Substitutions in a minibinder against a cupin barrel protein

The target is the Cupin 2 conserved barrel domain-containing protein from Saitoella complicata.

Target sequence: MPGKSGLEPNTRFVTTHDSSGKSTFMKEGTVDVVPVGGGAALFALMWSTDTAKPDIVNDERDGGEASPQKNDGVLCRENGNTLRYIDFPPQSKGLMHRTDTLDYGIVLKGDIELELDNGEKKSMKSGDVAVQRGTNHAWNNNTGNWTRMAFVMIDAQPVPHDNDKFYFPSTAVAAVSSRSEYHMLYRVYLLATFTFA

Starting binder: DISKEELKELRKEDKKELLEAMKESKEENLEKLESKDQREEYLENFKGREAFRLEQFDKMMDLREESDDPAAFFKKVKKMFAPLAI

This is the structural model for those sequences.
């Protein structure tokens, strides 16, 4: 079924302070997965913040139940951070993409390939970490098994505009196939959708 | 530039190419999966991904047919893919 992970859910534990100032648990349970891209990946939001220095005393909101504040589709709030688990189905190719964030990507279960826009690819196994400094990349699961990763995304200063041509595959091969610039956009879209299938 | 009629013809041809590319990708990926259970799970997942890609294609082509400004078009297409930006 689209949107159903082949991996068992993990439990999220959240701690806080009681009225006496001692530590206690405020939340315990599994987090629902949400399909993205028709099931190209499954997201579980564990926490989000809207500041770099969150109020861990007086702000009692559950950052994992945070509304999906849509920031033009951006997955990380301005000045904030997020923690997500992402499940990648077998034989899934990611979209080559970048965000203005510092990302920590940790493989929790399975294997994943990190591909950069210069064509380099690295295989990552459980326990491996990628630190992404706003770079164009794709996550590819080339295996027959589900993979789970944890991602921390931290809002960062933007990468200079001269690098914007790498946000979408602006590969000139498809774009210069004797058609207008509108065919260039279509060819980029076609390449992207091909890598998702 | 390109006429509306020419754009519609290209849309038809490009959708055909998209469908063929997805079919080829599906067949290739199935060959890499060794068990019947893996292949059945993949096929079920693929239905969702296929439907999504076809919907995105149609949305992108609708945006293209409405737009005279490449920069504005690029911004809208970027937003369509932002939820997949991990």

All structures and binding effects described here came from computation rather than measurement.

Following L33A, the binder was predicted to bind far less tightly. Its loop residue Leu33 had packed against the target's Gln91 and Gly144, and with alanine no reliable pose emerged. A methyl group was probably too small to fill that space.

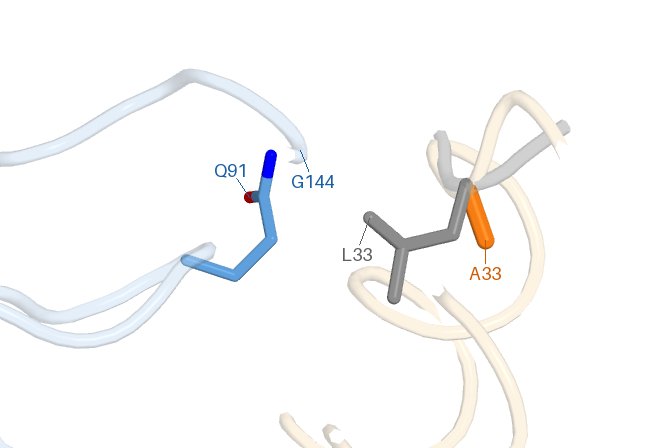
L33A overlaid on the earlier pose near target Gln91 and Gly144, with the old side chain gray, the new one orange and target residues blue. These views use one predicted model apiece and draw its polar contacts as dashes; the text follows the consensus of the predictions, so the two can differ.

Together, Q56N and A82L weakened predicted binding. Binder Gln56 had grazed target Tyr189, while the shorter asparagine made no lasting contact. Leu82 packed on target Leu75, which alanine had only brushed, but the pose shifted and binder Leu10 and Met60 lost target His183 and Tyr186. Either substitution could have been responsible.

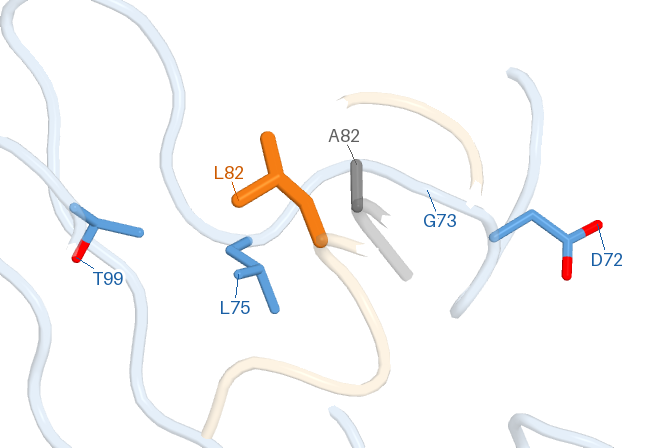
A82L beside target Gly73 and Leu75.

The computed effect of F52E was strongly unfavorable. Phe52, in the binder's second helix, had lain against target Gly37 and Gly38; the mutant could not be placed with confidence. Glycines leave their backbone exposed, a surface that likely suited a flat ring better than a charged group needing water.

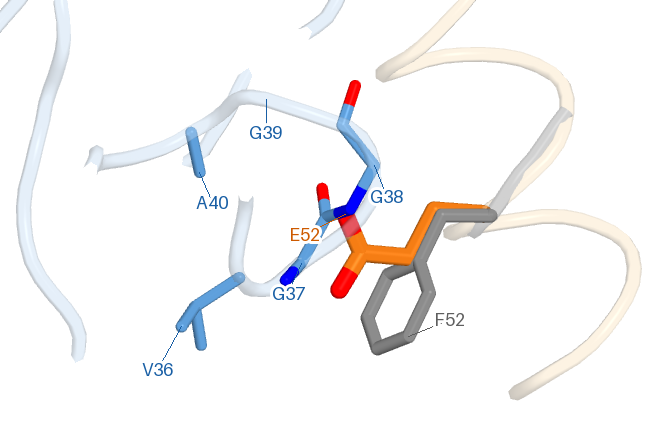
F52E overlaid on the earlier pose near target Gly37 and Gly38.

With Y42E and E44L, predicted binding moved sharply downward. In the second helix, Tyr42 had packed on target Gln91 and Glu44 on target Met1. The mutant had no dependable pose. Losing the aromatic ring was a plausible cause, but neither substitution was tested alone.

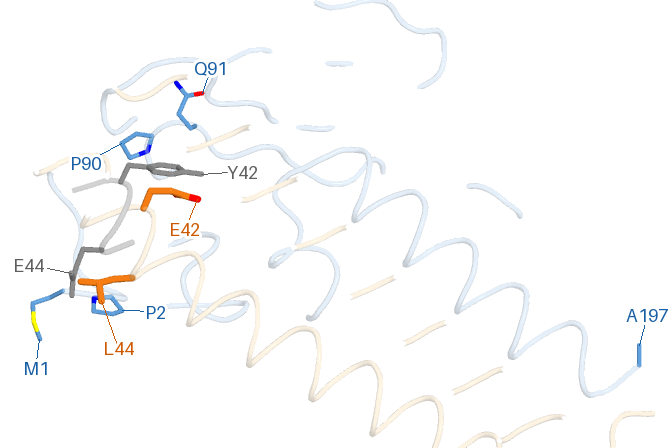
Y42E and E44L near target Met1 and Gln91.

For S25K with E41D, predicted binding went up, and this mutant became the running best. Lys25, in the first helix, only grazed target Ala197, giving up serine's hydrogen bond there and its packing on Phe194. The shorter Asp41 kept the hydrogen bond to target Trp146 but not the packing. Elsewhere, binder Glu44 and Arg64 gained hydrogen bonds to target Met1 and His183, so the benefit may have been indirect.

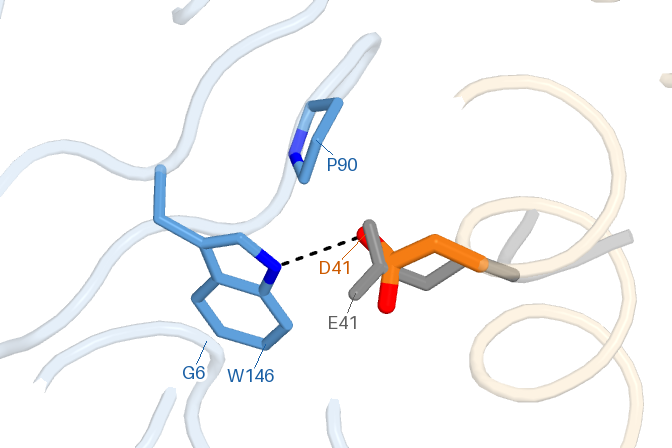
E41D beside target Trp146.

Following N29S, the binder was expected to bind more tightly, and the substitution was carried forward. Serine in the first helix packed on target Gln91 just as asparagine had. Binder Phe74 gained target Tyr189 while binder Arg53 lost target Phe194, an exchange that did not clearly explain the improvement.

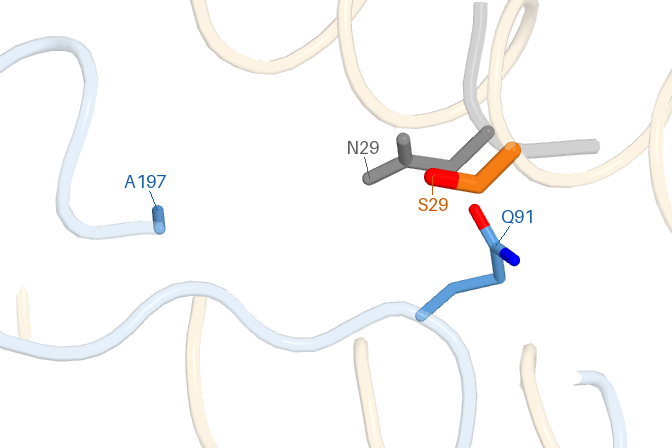
N29S beside target Gln91 and Ala197.

A71I left predicted binding essentially unchanged and was not kept. In the third helix, isoleucine packed on target Val173, which alanine had scarcely reached. The hydrophobic pairing was chemically reasonable, but apparently added little.

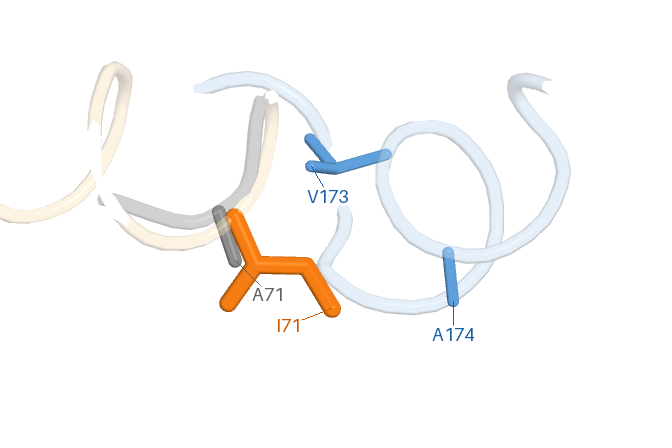
A71I beside target Val173 and Ala174.

The modelled effect of L33W was highly unfavorable. Leu33 had rested on target Gln91, and tryptophan left the binder without a credible pose. Since alanine had also fared badly, this loop position seemed to need a side chain of about leucine's size and shape.

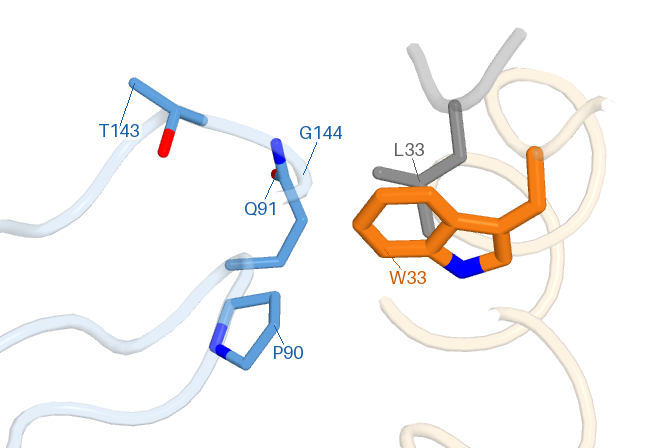
L33W near target Gln91 and Gly144.

With R64G, predicted binding moved in neither direction, and the running best stood. Binder Arg64 had packed on target Tyr182, whereas glycine made no steady contact. Binder Pro70 gained target Val173 as binder Met60 lost Tyr186. The arginine appeared dispensable.

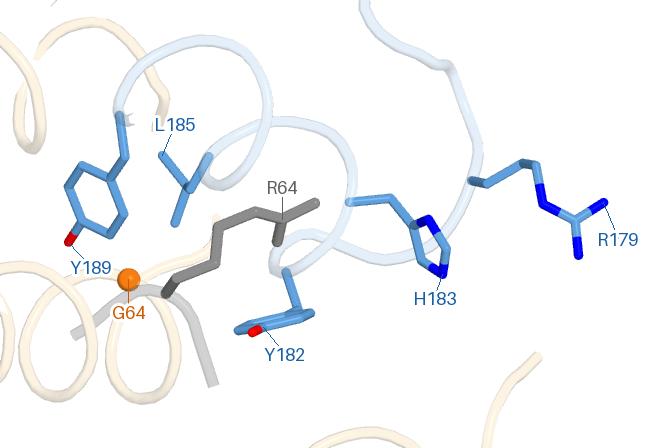
R64G near target Tyr182 and His183.

For V77E, predicted binding went down. Val77, in the third helix, had packed on target Tyr189, which glutamate hardly reached. The pose shifted, and binder Asp1 lost target Ser178 and Arg179. A charge was probably unwelcome in this nonpolar setting.

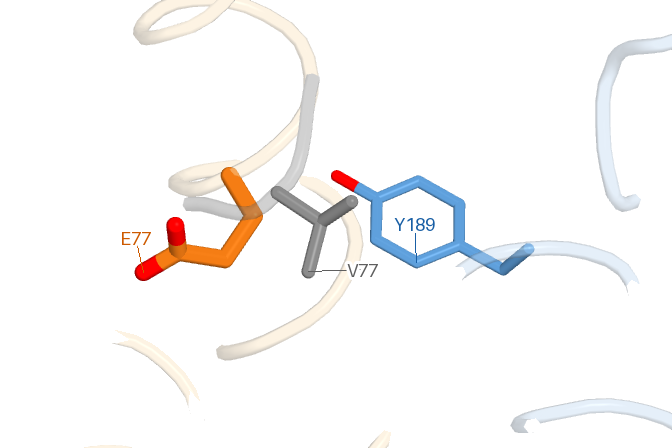
V77E beside target Tyr189.

Following V77A and F81L, the binder was predicted to bind about as tightly as the running best, which stayed in place. Ala77 still packed on target Tyr189. Leu81 kept phenylalanine's contact with target Phe166 and traded Phe196 for Tyr189. Smaller nonpolar side chains seemed acceptable here, even though binder Asp1 again lost contacts.

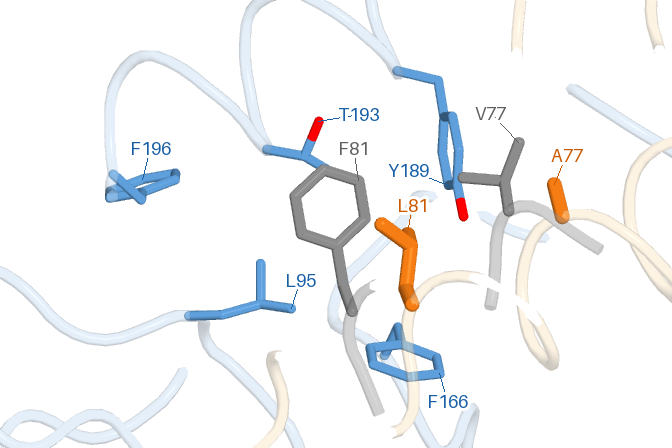
V77A and F81L near target Phe166, Tyr189 and Phe196.

F52W and R64L together strengthened predicted binding, giving a new running best. Trp52 covered target Gly37 and Gly38 as phenylalanine had, but with a broader ring. Leu64 kept arginine's packing on target Tyr182 and added Tyr186, while binder Asp14 gained a hydrogen bond to target His183. Both substitutions plausibly improved packing, but their contributions could not be separated.

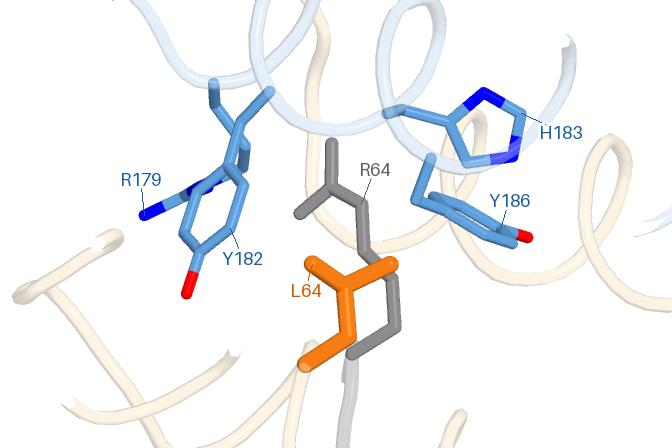
R64L beside target Tyr182 and Tyr186.

The computed effect of R11W with D14E was markedly unfavorable. In the first helix, Trp11 packed on target Tyr186 and Leu190, where arginine had made no lasting contact. Glu14 kept the salt bridge to target Arg187 but lost aspartate's hydrogen bonds to His183 and Tyr186, and the pose shifted. The added bulk may have displaced well-aligned polar contacts.

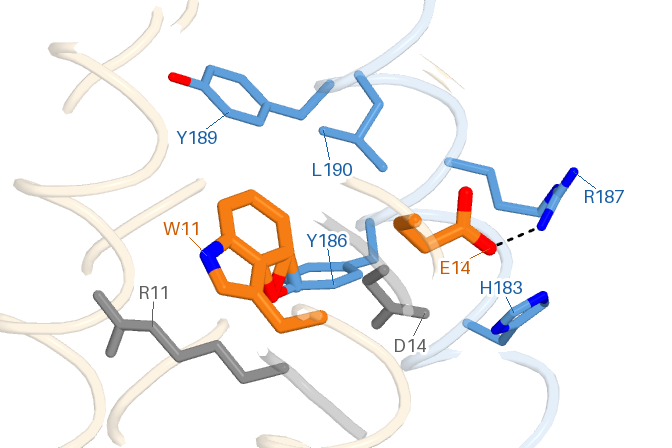
R11W and D14E near target His183, Tyr186, Arg187 and Leu190.

With D1L and R49S, predicted binding fell steeply. Binder Asp1 had hydrogen-bonded to target Arg179 and Ser180; leucine, with no polar side chain, merely brushed Arg179. Ser49 retained the backbone hydrogen bond to target Gly38 but lost arginine's packing on Gly39 and Ala40. The pose moved, and either loss could have mattered.

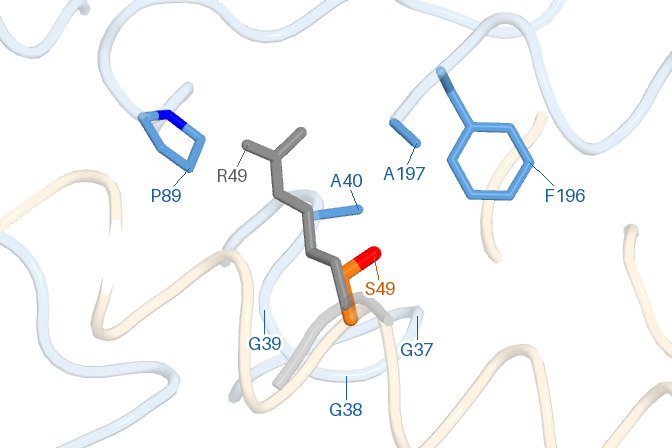
R49S beside target Gly38, Gly39 and Ala40.

For V77N, predicted binding went far down. Neither the binder's valine in the running best nor the asparagine touched the target steadily, so direct contacts did not explain this. The pose shifted and binder Asp1 lost its hold around target Arg179. With glutamate unfavorable and alanine tolerated alongside F81L, position 77 may have needed a nonpolar residue to support the binder's own helical packing.

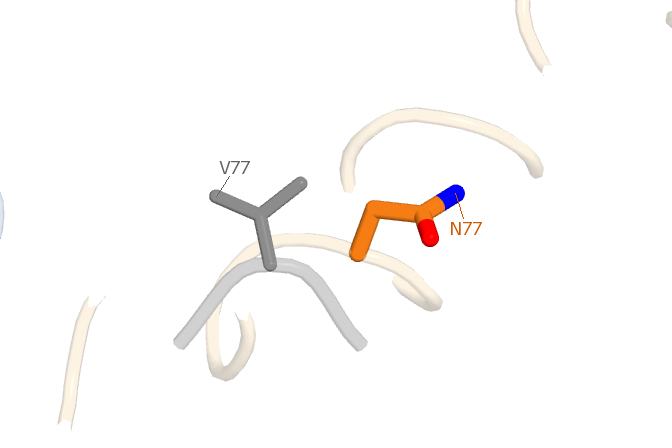
V77N, with no target residue close enough to be drawn.

The overall best design carried S25K, N29S, E41D, F52W and R64L. It had a confidently modelled interface and was predicted to bind far better than the starting binder.

Final binder: DISKEELKELRKEDKKELLEAMKEKKEESLEKLESKDQREDYLENFKGREAWRLEQFDKMMDLLEESDDPAAFFKKVKKMFAPLAI

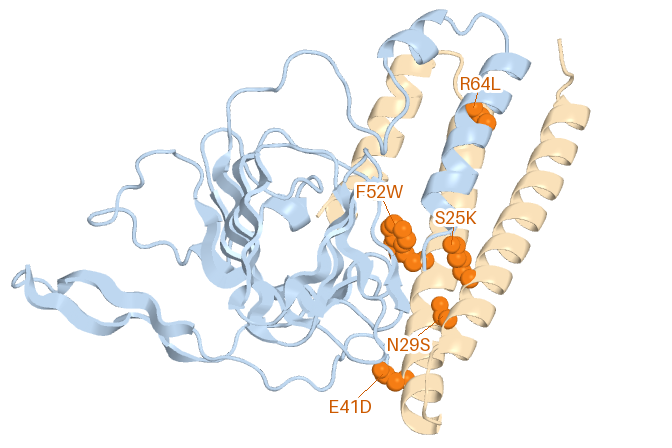
The final complex, with the target pale blue, the binder pale orange and side chains that differ from the start shown as orange spheres.

The predictions favored an aromatic ring at binder position 52 over target Gly37 and Gly38, with the long Arg49 alongside on Gly39 and Ala40. Around target Gln91, they favored leucine at 33 and a small serine at 29, with Tyr42 retained. Binder Asp41 supplied a hydrogen bond to target Trp146.

Along the target's helix, the preferred design set nonpolar Leu64, Phe73 and Phe74 against Tyr182 and Tyr186. Its acidic Asp14 and Glu17 paired with target Arg187, and Asp14 also hydrogen-bonded to His183 and Tyr186. At the binder's ends, Asp1 met target Arg179 and Ser180, while its terminal isoleucine packed among target Phe43, Leu75 and Phe88, although that residue was never varied.

The predictions argued against much smaller or larger residues at binder position 33, a negative charge at 52, and polar residues at 77. They also disfavored the paired changes at 42 and 44, 11 and 14, 1 and 49, and 56 and 82. Extra hydrophobic contact was not enough by itself, and designs that shifted the pose consistently had weaker predicted binding.